Designing a minibinder against a MaoC-like domain-containing protein

A tryptophan on a loop is the most distinctive residue of this site on a MaoC-like domain-containing protein from a Gammaproteobacteria bacterium. Nearby helices and an adjoining strand complete the surface offered to a 79-residue minibinder. All structures and binding effects here are a model's predictions, plausible but never measured.

Target sequence: METKVKSIEDVVFGEELPVYLPDTSLKKSAEFASLVGWEGARFSNHEKAKEEGLAGAMMPGILNQAYFSAMIHRWAPNSTLLSIDTIFRAPVIADQEYSMQATVTDIDEDQRIIEIDLIMSNQKKETRVLGTARIGL

Starting binder: MSAADVVAEVVTTLPSGLSLRLVRDRETGRVRIELRDPDGRLVAAFDPASDDPPPPEFQANARRRLTPELREELRRVFE

Here is the predicted structure of the unmutated complex.
Amino acid sequence: METKVKSIEDVVFGEELPVYLPDTSLKKSAEFASLVGWEGARFSNHEKAKEEGLAGAMMPGILNQAYFSAMIHRWAPNSTLLSIDTIFRAPVIADQEYSMQATVTDIDEDQRIIEIDLIMSNQKKETRVLGTARIGL
Amino acid sequence: MSAADVVAEVVTTLPSGLSLRLVRDRETGRVRIELRDPDGRLVAAFDPASDDPPPPEFQANARRRLTPELREELRRVFE
């Protein structure tokens, strides 16, 4: 059973957050693309995305950011997300399995701000997304 | 859900004035992506954790409010 953090005083530098398994299904990607009216196959159809030269349909970056926010909440329910910055090193292909990991890299007890490094990896441990989140706790 | 139950969100504003917000419910931790027009009015919201498709009214509203140019701007930022 993973332990939730209640206050900044309980946070340890270098602590790893519980691993998070995002919903990277094509259905989820296609639902978002349809909602915002993105035409074309890049986010909604594997076969057509492959015809365009991609390995398959890809997850929109904003969905991956939302999943990182959910990961942080699961660990620190009382936290406030102040910022999230991501670098998309490679496409996150829909209908594949990914895991998200995060590590505490800075704790400012005076400002009550924590900095967290974020990684999204495939099953081969290849990095797809890197990021940094700052939270108030 | 009231405004008091929502955690402060990260906002990305595009050159057009279109904005995306990551909004989190304090109690449940559910994250939704809110798309707002330059006047700050909600165009659509998406909950990645929901098993239900987005409400049809959001899709209809996005079709009316997002020009092809705005949809392309949004795509380029998050592609």

Mutations are always in the binder, and the starting design is the initial running best.

The first candidate makes R to Y at position 24 and N to L at position 61. R24, on the second strand, hydrogen-bonds to target H73 and S79, while N61 has no lasting contact. Predicted affinity is about flat, and the running best stays. Y24 lies against H73 and bonds to its backbone but gives up S79, perhaps an even trade. L61 remains out of contact.

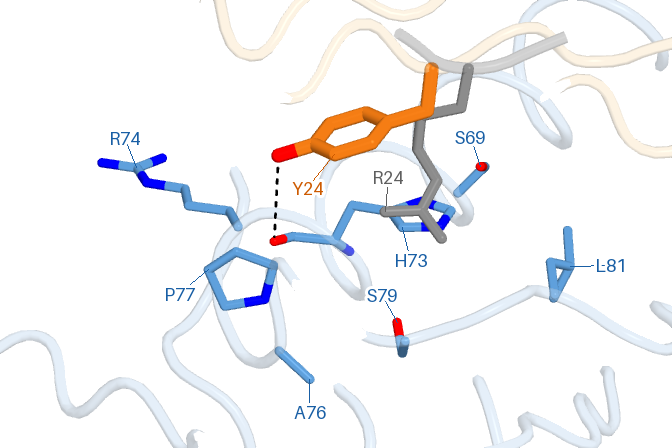
R to Y at position 24 near target H73, P77 and S79, with the old side chain gray, the new one orange and target residues blue. Dashes in these pictures mark polar contacts in a single prediction; some don't hold up in repeat predictions, and the text doesn't count them.

The next candidate pairs R to M at position 24, again replacing the link to target H73 and S79, with L to P at position 74, whose leucine rests on target V36 and W38. Should these be adopted, the target is expected to be held far more weakly. No reliable binding arrangement emerges. Proline probably disrupts the second helix, and methionine lacks arginine's hydrogen-bonding groups.

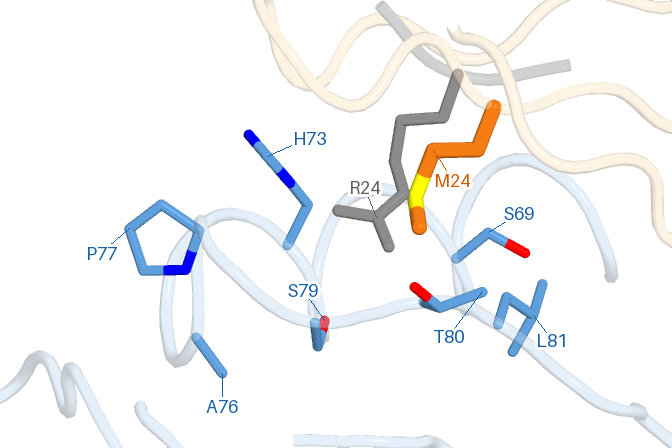
R to M at position 24, with target H73, P77 and S79.

T to S at position 28 comes with F to P at position 46. T28 grazes target H73, whereas F46, on the fourth strand, sits among target K28, E31, F32, L35 and L63. Introduced together, they severely compromise predicted affinity. The model cannot place the binder with confidence, plausibly because proline both removes the ring and distorts the strand.

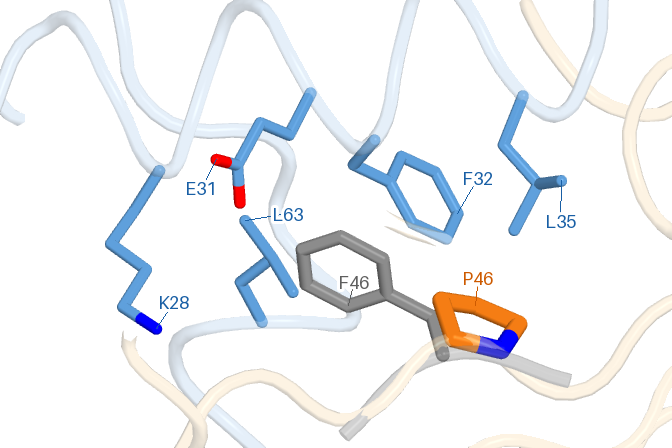
F to P at position 46, with target K28, E31, F32, L35 and L63.

R to Y at position 24, beside target H73 and S79, returns with A to L at position 49, a loop residue with no steady contact. The model reports improved binding, and this becomes the running best. Y24 lies on H73 and bonds to the backbone of target P77, while L49 reaches target Y67. Binder R26 also picks up the S79 backbone. Since the earlier Y24 candidate was level, the added hydrophobic contact is the likelier source, though it is never tested alone.

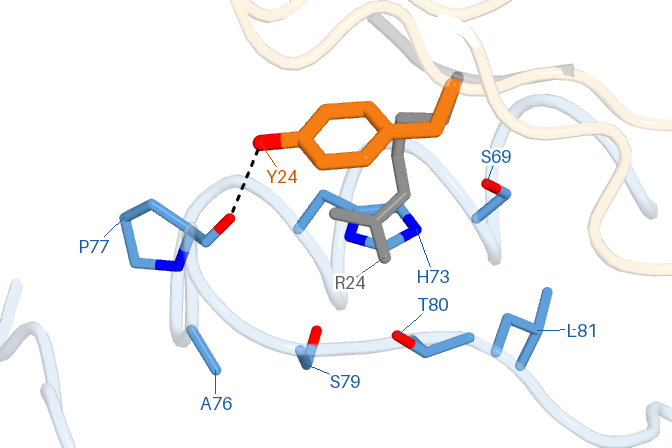
R to Y at position 24, with target H73, P77, S79 and T80.

Y to E at position 24 and L to P at position 49 then replace the residues touching target H73, P77 and Y67. Predicted affinity falls steeply. No dependable pose is found. Glutamate offers no ring to lay against the histidine, and proline may reshape the loop.

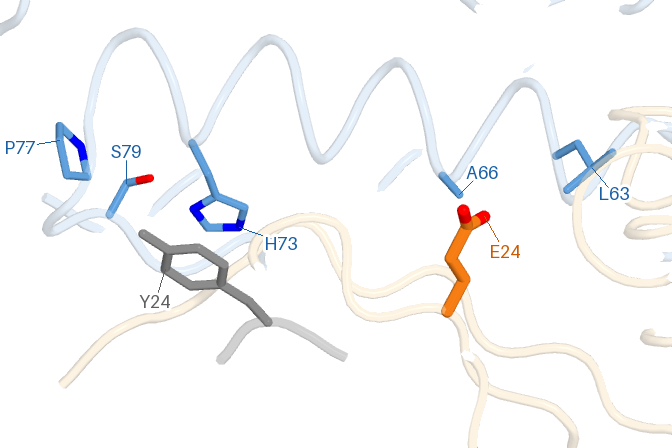
Y to E at position 24, laid onto the earlier design's pose, with target H73, P77 and S79.

Another candidate has I to M at position 33 and A to P at position 62. I33, on the third strand, meets target F32, I62, L63 and A66, and A62 brushes target L35. With these adopted, the modelled grip would be far weaker. The binder's placement becomes uncertain. Proline may break the first helix, or flexible methionine may fit the hydrophobic patch poorly.

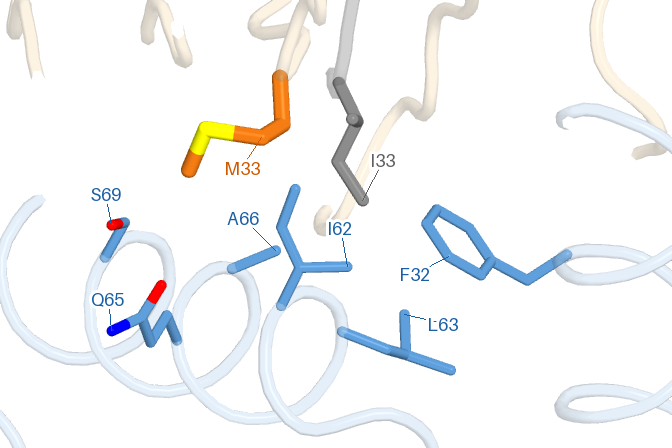
I to M at position 33, with target F32, I62, L63 and A66.

L to N at position 35 accompanies A to M at position 62. Binder L35 only skims target V36, and binder A62 skims target L35. The pair gives a badly compromised predicted affinity. Again there is no trustworthy pose. Such light contacts do not explain this, so the binder's own packing may be disturbed.

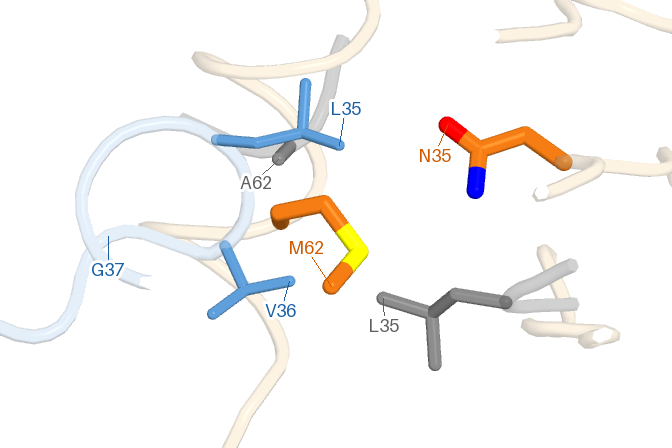
A to M at position 62 and L to N at position 35, laid onto the earlier design's pose, with target L35, V36 and G37.

Next come L to V at position 20, marginally in contact with target I62, and Q to R at position 59, which hydrogen-bonds to target S34 and leans on target L35. The model returns improved binding, and both mutations join the running best. R59 keeps those partners, minus the bond to the S34 backbone, and V20 stays peripheral. Elsewhere, binder F78 and E79 gain backbone hydrogen bonds to target I62 and G61 respectively. Better seating of the binder's tail may be the reason.

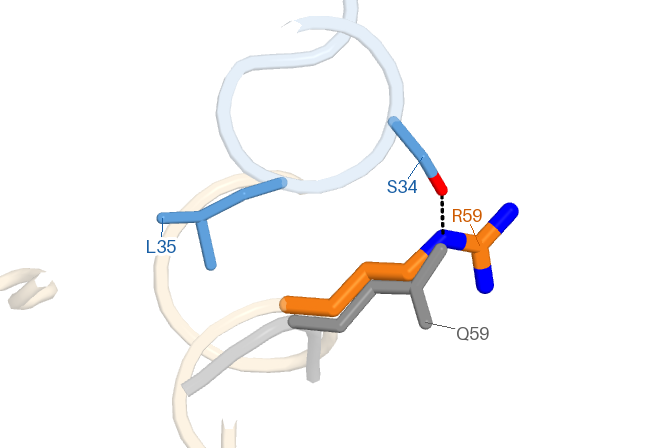
Q to R at position 59, with target S34 and L35.

P to L at position 53 and F to H at position 58 alter residues that lightly touch target E31 and L35 respectively. Predicted affinity is about level, so neither is kept. L53 settles against E31 and H58 remains marginal, suggesting a fairly tolerant rim.

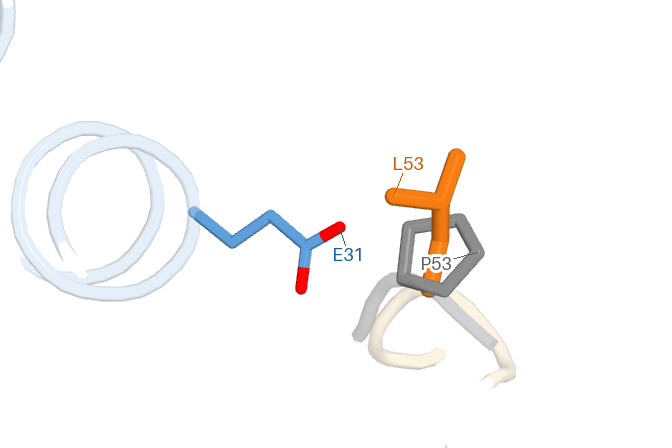
P to L at position 53, with target E31.

R to D at position 26 is combined with F to L at position 46. R26 hydrogen-bonds to target S79 and T80, and F46 spans the patch around target F32. If both are adopted, the target is predicted to be held more weakly. D26 loses those bonds and only grazes target P77, while L46 no longer reaches target K28 or L63. Both side chains may simply be too short.

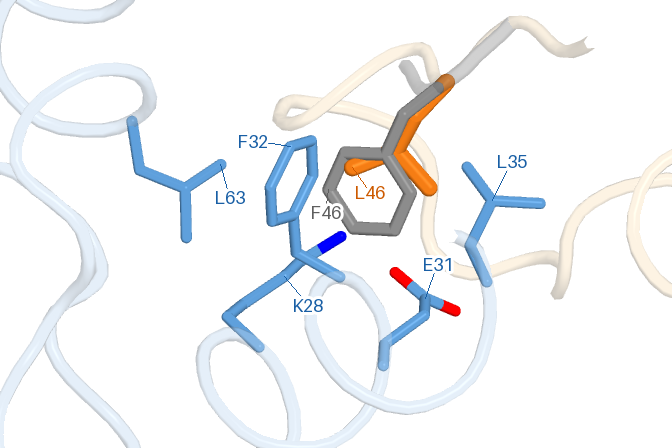
F to L at position 46, with target K28, E31, F32, L35 and L63.

D to N at position 5, which has no stable contact, comes with F to I at position 58, at the fringe of target L35. Once introduced, they improve predicted affinity, and both are carried forward. Neither makes a new contact, though binder L66 now rests on target V36 and binder E79 on target W38. The contacts leave the cause unclear.

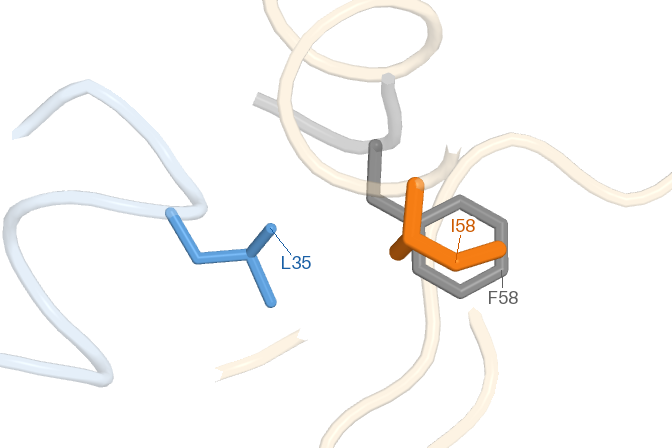
F to I at position 58, with target L35.

F to L at position 46, in the target F32 patch, now joins E to K at position 79. E79 forms a salt bridge with target R42, rests on target W38 and F43, and bonds to the target G61 backbone. Modelled binding is greatly impaired. L46 retains only E31 and F32, and K79 merely brushes target R42 and M58. Putting a positive charge beside R42 probably compounds the loss of the ring.

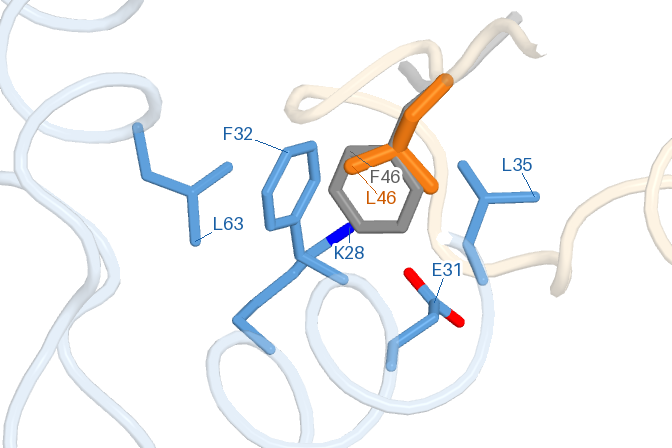
F to L at position 46, with target K28, E31, F32, L35 and L63.

F to I at position 46, in the same patch, is paired with I to L at position 58, on the edge of target L35. Predicted affinity drops sharply. I46 misses target K28 and L63, while L58 touches as little as before. With so mild a second mutation, the missing ring is the likelier cause.

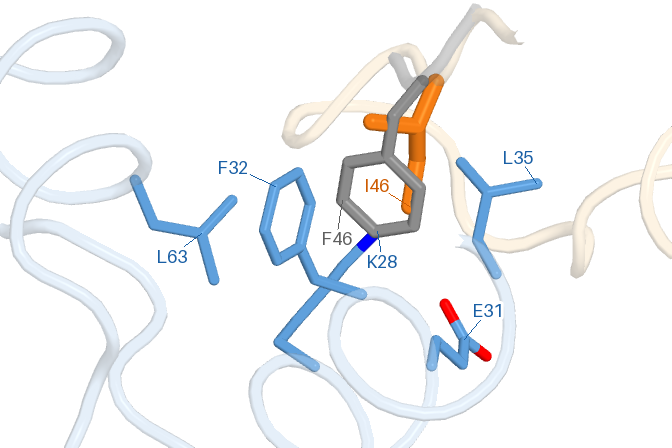
F to I at position 46, with target K28, E31, F32, L35 and L63.

L to A at position 22 and F to S at position 46 replace strand residues lying on target Q65 and A66 and on the F32 patch respectively. Should they be adopted, a far weaker hold is expected. A22 just reaches target S69, and S46 keeps only F32. Both probably leave hydrophobic surface uncovered.

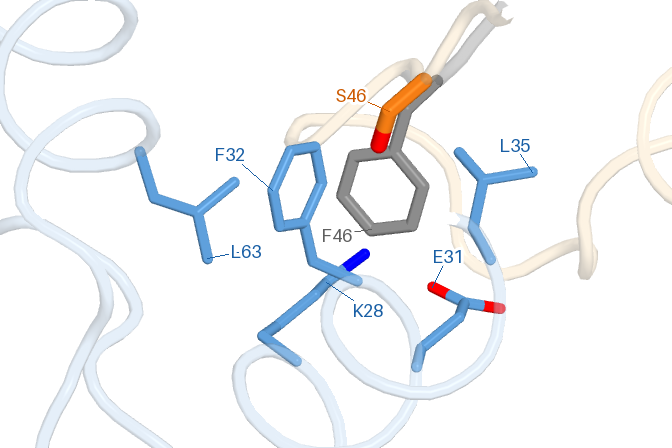
F to S at position 46, with target K28, E31, F32, L35 and L63.

E to W at position 9 comes with R to F at position 71. E9 grazes target L81, and R71 lies on target G37 with its backbone bonded to target W38. Together they leave predicted affinity heavily compromised. W9 covers target L81, S83 and I84, but binder V10 loses L81 and I84, and binder Y24 loses its bond to target P77. F71 touches G37 and W38 without the hydrogen bond. The bulky rings may displace more than they add.

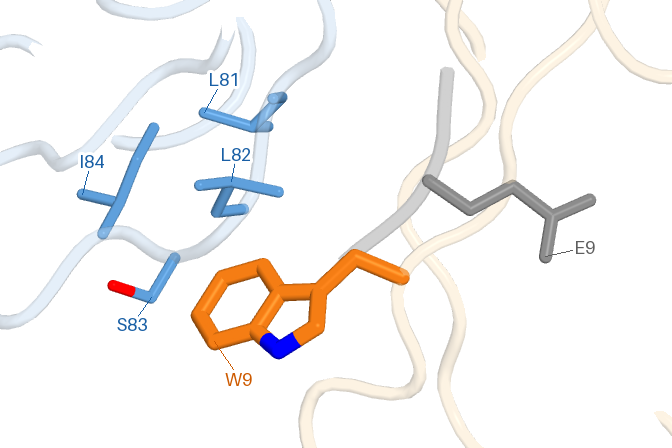
E to W at position 9, with target L81, L82, S83 and I84.

L to K at position 49 and D to N at position 52 change loop residues that rest on target Y67 and skim target E31 respectively. The model reports impaired binding. K49 leaves Y67 and only brushes target Y20 and K28, and N52 has no steady contact. This fits a preference for a hydrophobic side chain against the tyrosine.

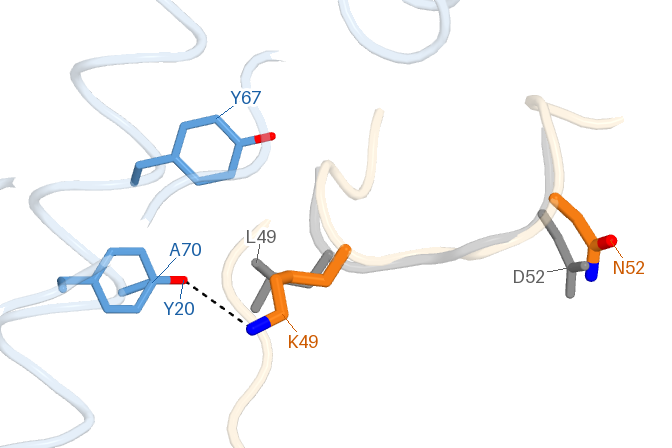
L to K at position 49 and D to N at position 52, with target Y20, Y67 and A70.

F to W at position 46, in the target F32 patch, accompanies P to D at position 54, whose proline lies on target L35. Predicted affinity is far down. W46 keeps all of phenylalanine's partners, but D54 loses contact and binder I33 slips off target L63. The larger ring may crowd the patch, or the lost proline may be responsible.

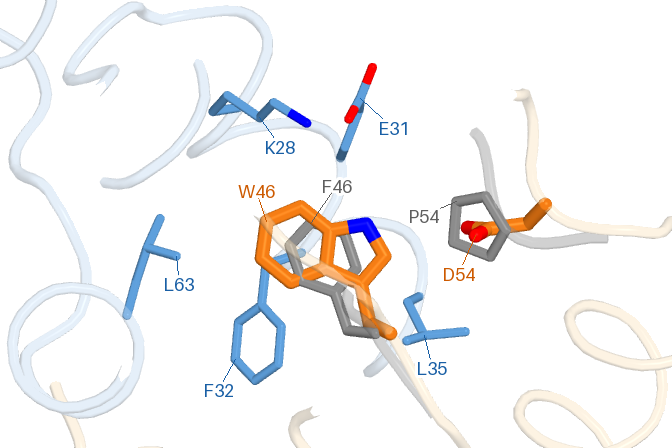
F to W at position 46 and P to D at position 54, with target E31, F32, L35 and L63.

R to L at position 71, beside target G37 and W38, is paired with F to Y at position 78. F78 rests on target I62 and makes backbone bonds with G61 and I62. With these adopted, the target is predicted to be held more weakly. L71 adds target V36, but binder L74 loses it, and Y78 drops the I62 backbone bond. The second helix may sit less well.

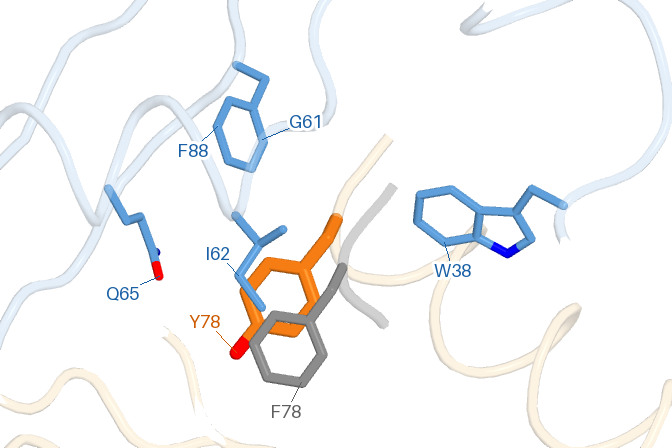
F to Y at position 78, with target W38, G61, I62 and Q65.

The overall best carries D to N at position 5, L to V at 20, R to Y at 24, A to L at 49, F to I at 58 and Q to R at 59. It is predicted to bind far better than the starting design, with a confidently modelled interface.

Final binder: MSAANVVAEVVTTLPSGLSVRLVYDRETGRVRIELRDPDGRLVAAFDPLSDDPPPPEIRANARRRLTPELREELRRVFE

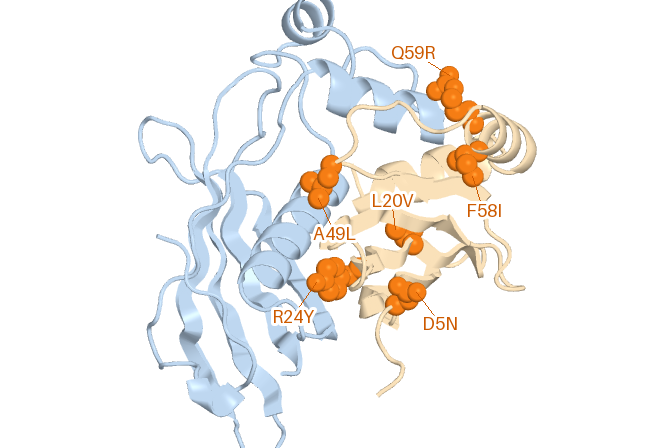
The final complex, with the target pale blue, the binder pale orange and side chains that differ from the start as orange spheres.

The predictions favor hydrophobic cover over the target's helices, although paired mutations make each position's role an inference. Binder F46 is best supported: every candidate that replaces it, with a smaller or larger residue, fares worse. Binder I33 and L22 extend that cover across target I62, L63, Q65 and A66, with leucine at binder position 49 against target Y67 and at 74 against target V36 and W38.

At the edges, the predictions favor tyrosine or arginine at binder position 24 against target H73, and a long hydrogen-bond donor at 26 near target S79 and T80. They also favor an acid at binder position 79 facing target R42, with the tail's backbone bonded to target G61 and I62. They argue against new prolines in the binder's strands and helices, charged residues at 49 or 54, a positive charge facing target R42, and bulky additions that displace existing contacts.